# Minibinder variants against an Actinomycetes DNA-methyltransferase

The target was a DNA-methyltransferase from Actinomycetes.

Target sequence: MVTTDEQIERVRELVASVPAGRVATYGDIAGAAGLSSARTVGWIMRTDSADLPWHRVVPASGRPASHLARRQLARLELEGVPISGDRIDLTRARHRFPPGSGEHGGEPRADDE

Starting binder sequence: DSPAAIAAAQEKIMAMSAGMTEYIDQLLKDNPDLSDDDRKSIKDAKAEFEKIVSDALDDGTPTVASVEKARSDAIEAVKSI

Predicted structure:
Amino acid sequence: MVTTDEQIERVRELVASVPAGRVATYGDIAGAAGLSSARTVGWIMRTDSADLPWHRVVPASGRPASHLARRQLARLELEGVPISGDRIDLTRARHRFPPGSGEHGGEPRADDE
Amino acid sequence: DSPAAIAAAQEKIMAMSAGMTEYIDQLLKDNPDLSDDDRKSIKDAKAEFEKIVSDALDDGTPTVASVEKARSDAIEAVKSI
């Protein structure tokens, strides 16, 4: 997988914009950055050394990876993210990015799902 | 500050591991026609990486270096496919 500095910086900007108490899925970030796959966001995150709130980026299932879940969910809960068991309530917590990544006219509806 | 440095290391390890896990999960999802052997090899590399990360996070003084090696090994397993 090959990623550009421009793609990396765009993903970093999007992650930085997710406020405490909110989350975004990998697919949400990919769509807002104009990337074709959530896989690319995961690829960028695997080596990124920036001090960014990556804990607010979550799988589409709302369930963090099991080996990380205890720690990630605890951090999100401290930030006010609604959690039920091991699942994040995406209906309530999902951050919405502006529709500028590929859509003209600023569609307010989320097409990230 | 030692507590702040430990917390920063833990956050970096968690971010890196979450990213790697998502990458592998999406790769498997995007390639449903992988052979059983290739699929097993990728899943085994993922499990080994995740175990090393989990052990590092449970250690009171996690090391980024040991996680970096496990990540590199997982990437090599995936790329060999």
């Amino acid at each position: 997988m090959v990623t550009t500095d421009e793609q990396i910086e765009r993903v970093r900007e999007l992650v930085a914009s997710v406020p405490a108490g909110r989350v975004a899925t990998y697919g949400d970030i990919a769509g807002a950055a104009g990337l074709s796959s959530a896989r690319t966001v995961g690829w960028i995150m695997r080596t990124d050394s920036a001090d960014l709130p990556w804990h607010r980026v979550v799988p589409a299932s709302g369930r963090p990876a099991s080996h990380l879940a205890r720690r990630q969910l605890a951090r999100l809960e401290l930030e006010g993210v609604p959690i039920s068991g091991d699942r994040i309530d995406l209906t309530r917590a999902r951050h919405r990015f502006p529709p500028g990544s590929g859509e003209h006219g600023g569609e307010p509806r989320a097409d990230d799902e | 500050d030692s507590p702040a440095a430990i917390a920063a290391a833990q956050e970096k390890i968690m971010a890196m591991s979450a990213g790697m896990t998502e990458y592998i999960d999406q790769l498997l999802k995007d390639n449903p026609d992988l052979s059983d052997d290739d699929r097993k090899s990728i899943k085994d590399a993922k499990a080994e990486f995740e175990k090393i990360v989990s052990d590092a996070l449970d250690d009171g003084t996690p090391t980024v270096a040991s996680v970096e090696k496990a990540r590199s090994d997982a990437i090599e397993a995936v790329k060999s496919i």

All structures here, and all gains, losses and ties in binding, were computed rather than measured.

## The first helix and its neighbours

M14A made predicted binding much weaker than that of the starting design, which remained the current lead. In the binder's first helix, M14 had rested against target R71 and Q72, whereas alanine only grazed target L68. The pose shifted, and binder L57 lost its hold on target R71. The long methionine probably helped seat the binder.

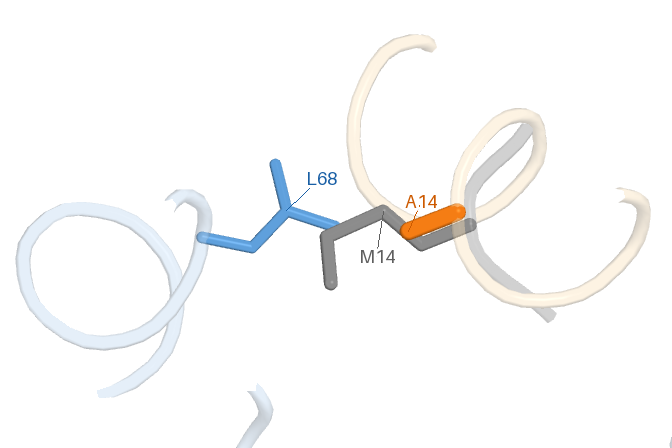
M14A beside target L68, with the old binder laid onto the new pose, the old side chain gray, the new one orange and the target blue. The close-ups each come from a single predicted structure, whose polar contacts are dashed; the text goes by what most predictions agree on, which may be fewer bonds.

With A15L+E22K, predicted binding was much weaker. These first-helix positions had touched target W54 and Y26, respectively, and the mutant could not be placed reliably. Either added bulk or charge reversal could have been responsible.

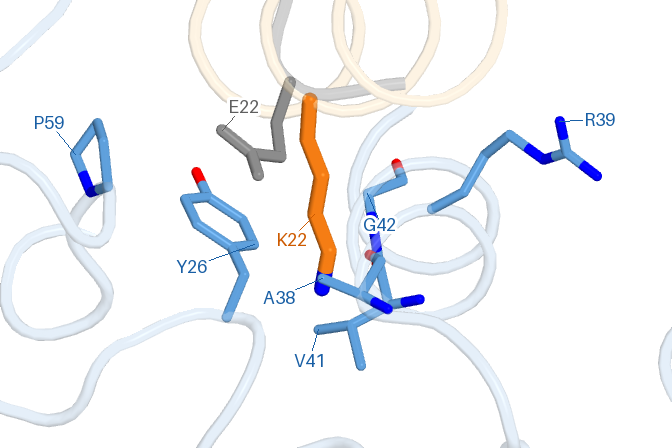
E22K laid onto the earlier pose, near target Y26, A38 and R39.

E22R alone also gave much weaker predicted binding. Glutamate had lain against target Y26, but arginine left no dependable model of the complex. A positive charge may be unwelcome here, close to target R39.

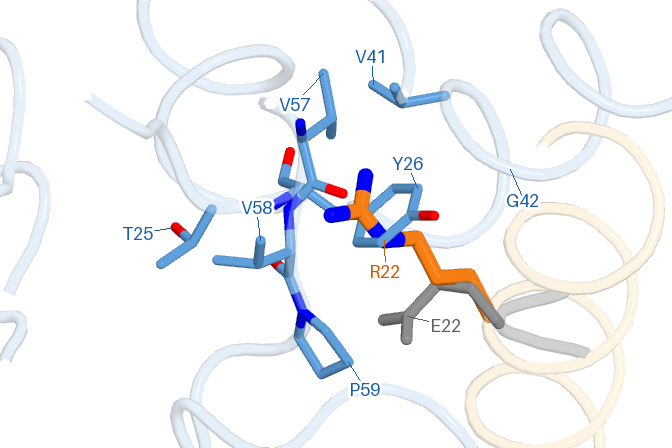
E22R laid onto the earlier pose, near target Y26, V41 and P59.

Predicted binding was much weaker for G19E+E50H. Binder G19, in the first helix, had skimmed target Y26, G42, W43, M45 and R46, while E50, in the second, had met target H67. No trustworthy pose emerged. Burying a charge at position 19 could be costly, though neither replacement was tested alone.

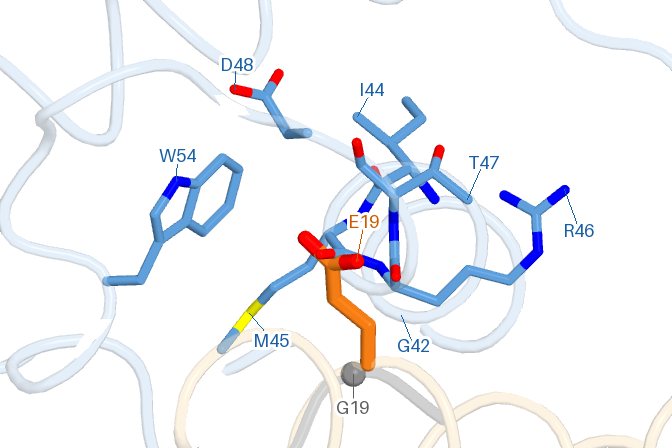
G19E laid onto the earlier pose, near target G42, M45 and R46.

A15E+D58G was likewise predicted to bind much more weakly, and its placement was uncertain. It put an acid where binder A15 had met target W54, and removed the second-helix aspartate that formed salt bridges with target R70 and R71. Glycine can also destabilize a helix, so several causes were plausible.

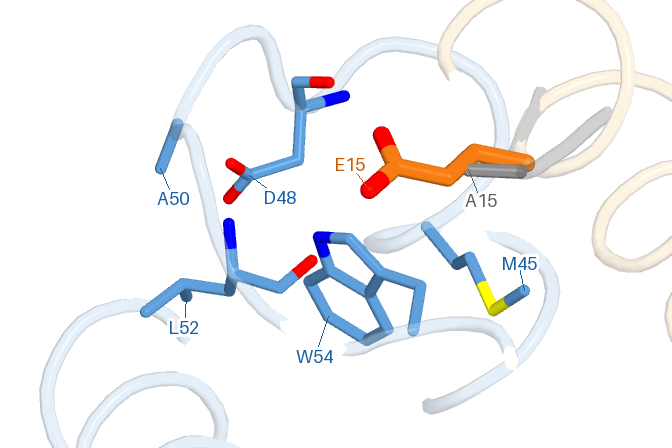
A15E laid onto the earlier pose, near target M45, A50 and W54.

## Along the helix, from target R75 to R39

E11W+A18M strengthened predicted binding and became the current lead. Tryptophan gave up the salt bridge from binder position 11 to target R75 and lay against target H55 and R75. At binder position 18, a backbone hydrogen bond to target Y26 gave way to methionine contacts with target M45, L68 and Q72. Fuller packing probably outweighed the lost polar bonds, but the credit could not be divided.

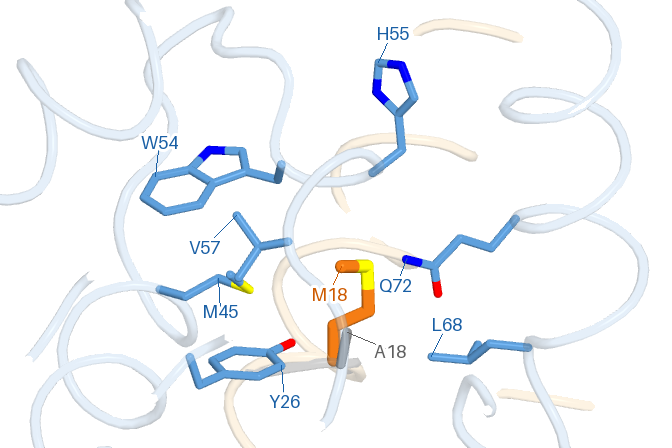
A18M among target Y26, M45, L68 and Q72.

For T21I+D30E, predicted binding was weaker than for the current lead. In the first helix, position 21 traded target A65 for H67, while the longer acid at 30 kept the salt bridge to target R39 and added a hydrogen bond to target S37. These contacts did not explain the decline.

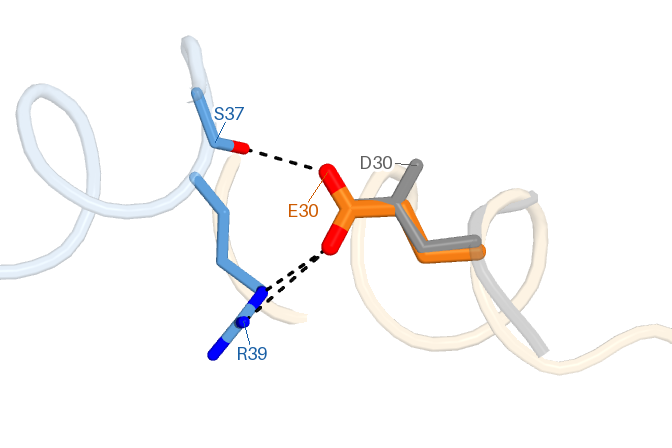
D30E beside target S37 and R39.

Y23I+V53H led to much weaker predicted binding. Binder Y23 had spanned target M1, R39 and W43, whereas isoleucine met G42, W43 and R46. Histidine in the second helix scarcely reached target H67, which valine had pressed against. In the third helix, binder R71 lost its hydrogen bond to the target R46 backbone, and binder I75 lost target W43. Either replacement might have loosened the fit.

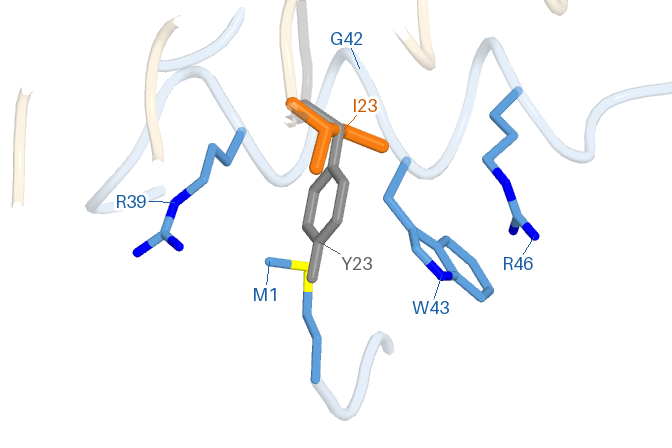
Y23I among target M1, R39, G42, W43 and R46.

W11E+E22F gave stronger predicted binding, so the current lead now differed from the start by A18M+E22F. The restored binder E11 regained its salt bridge to target R75, and both touched and hydrogen-bonded to target W54. Binder F22 lay against target Y26 and A38, where glutamate had met Y26 and G42. An uncharged ring plausibly suited the target tyrosine, although the two replacements were not separated.

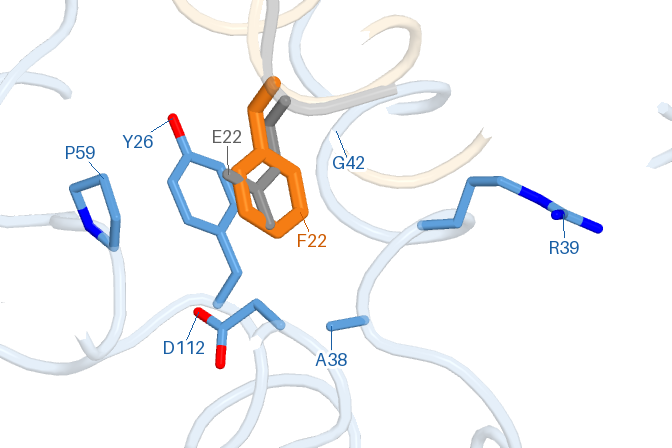
E22F near target Y26, A38 and G42.

## Around target G42, and the binder loop

Predicted binding became weaker with G19P+G60P. Proline at binder position 19 turned glancing contacts with target G42 and M45 into firmer ones, while loop position 60 made no lasting target contact before or after. Binder S17 lost its hydrogen bond to target H67. Proline lacks the backbone NH that a helix relies on, so it may have distorted the first helix.

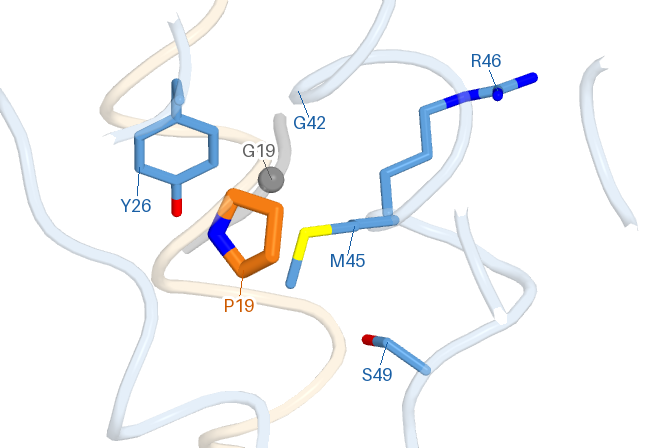
G19P near target Y26, G42 and M45.

E11D+G19F left predicted binding about the same and was not kept. Phenylalanine engaged target Y26, G42, M45, S49, W54 and V57, far more than glycine had. The shorter acid at binder position 11 still paired with target R75 but lost target W54. A gain may have offset a loss, or both replacements may have mattered little.

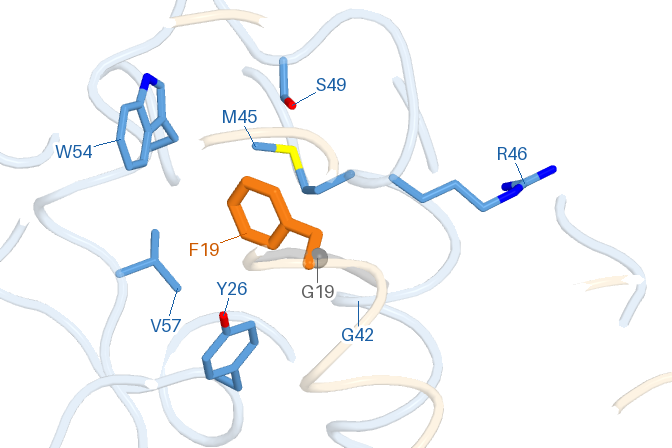
G19F among target Y26, G42, M45, S49, W54 and V57.

T21V+F22Y made no appreciable difference to predicted binding, and the current lead stood. Valine retained threonine's contact with target H67 but not A65. Tyrosine preserved the ring contacts with target Y26 and A38 and added a hydrogen bond to target D112, suggesting that either aromatic residue could serve.

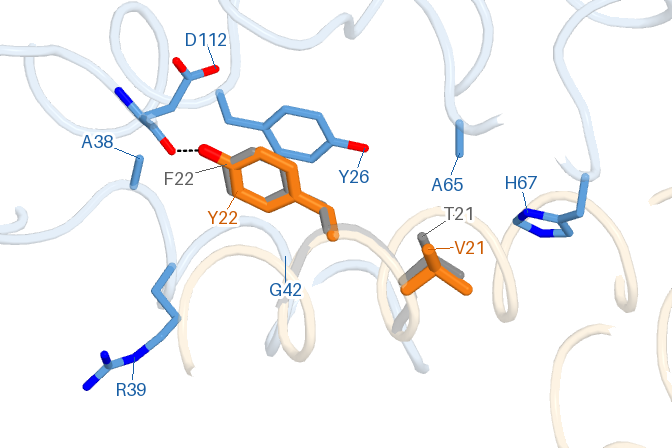
T21V+F22Y with target Y26, A38, A65, H67 and D112.

G60P by itself produced stronger predicted binding and was carried into the current lead. The loop residue still had no stable contact with the target. Elsewhere, binder S17 gained packing against target H67 and binder L57 a backbone hydrogen bond to target R71, while binder R71 lost target R46. Proline may have stiffened the loop and helped position the second helix. The result also pointed to G19P as the liability in the earlier pair.

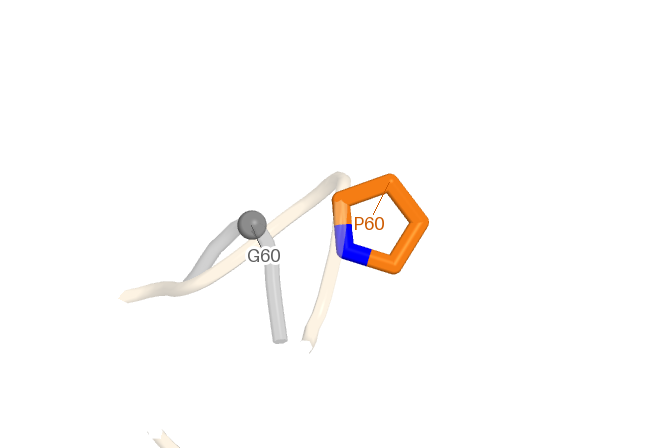
G60P, with no target residue near enough to be drawn.

## Target R71 and the surface around W43 and W54

Y23I+D58Q weakened predicted binding. Isoleucine touched target G42 and W43 but gave up the tyrosine's contacts with target M1 and R39. Neutral glutamine at binder position 58 lost the salt bridge to target R71 and found no steady partner. Both losses could have contributed.

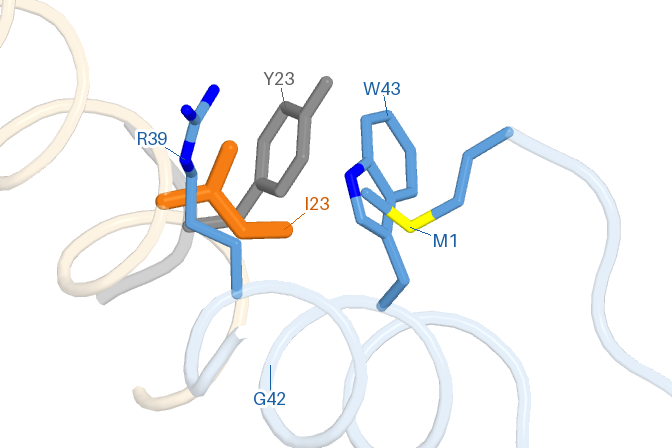
Y23I near target M1, R39, G42 and W43.

Predicted binding was also weaker for A15W+D58Q. Despite its size, tryptophan contacted only target W54, where alanine had met both A50 and W54. The salt bridge from binder position 58 disappeared again, as did the contacts of binder E11 with target W54. Sharing D58Q with the previous mutant made that replacement a suspect, without isolating it.

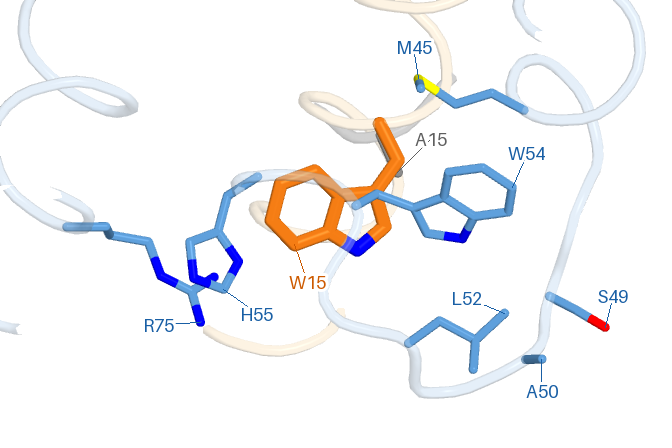
A15W near target A50, W54 and H55.

G19R+L57E resulted in much weaker predicted binding, with no credible pose. Arginine brought a long, charged side chain to where binder G19 had brushed target M45 and R46. Glutamate replaced the second-helix leucine that had leaned on target R71. Since phenylalanine had been accommodated at position 19, charge seemed a likelier problem there than size alone, though L57E could also have been the cause.

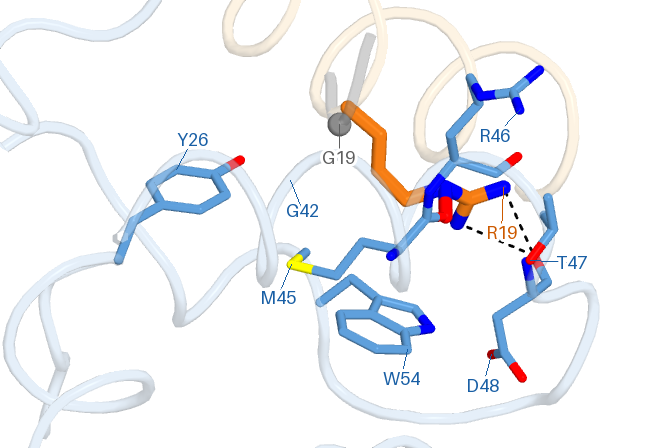
G19R near target Y26, M45, R46 and W54.

## The whole interface

The best design overall carried A18M+E22F+G60P. Its interface was modelled with confidence, and its predicted binding was much stronger than that of the start.

Final binder sequence: DSPAAIAAAQEKIMAMSMGMTFYIDQLLKDNPDLSDDDRKSIKDAKAEFEKIVSDALDDPTPTVASVEKARSDAIEAVKSI

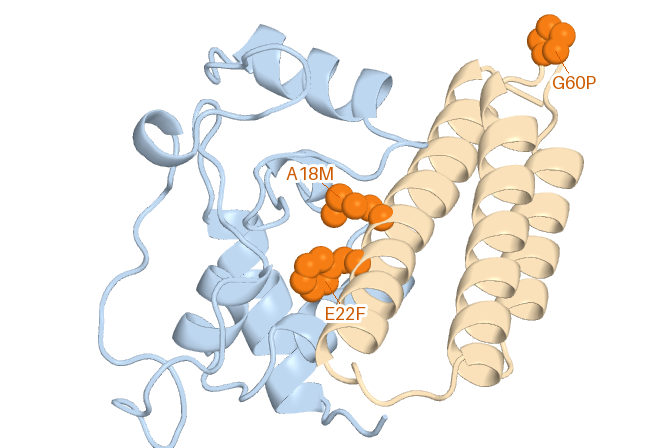
The final complex, with the target pale blue, the binder pale orange and side chains that differ from the start as orange spheres.

The predictions favored a first helix with a largely nonpolar centre. Methionines at binder positions 14 and 18 lay against target W54 and L68, with a small alanine at 15. Phenylalanine or tyrosine at 22 met target Y26 and A38, and tyrosine at 23 covered target R39 and W43. Around this centre, the binder acids E11, D30 and D58 paired with target R75, R39 and R71, respectively. Binder S17, T21, E50 and V53 surrounded target H67, binder L57 held target R71, and proline was favored at loop position 60.

The predictions argued most directly against shortening binder M14 to alanine or placing arginine at 22. Paired replacements gave less certain warnings against a charge or proline at 19, larger residues at 15, isoleucine at 23 and loss of the acid at 58.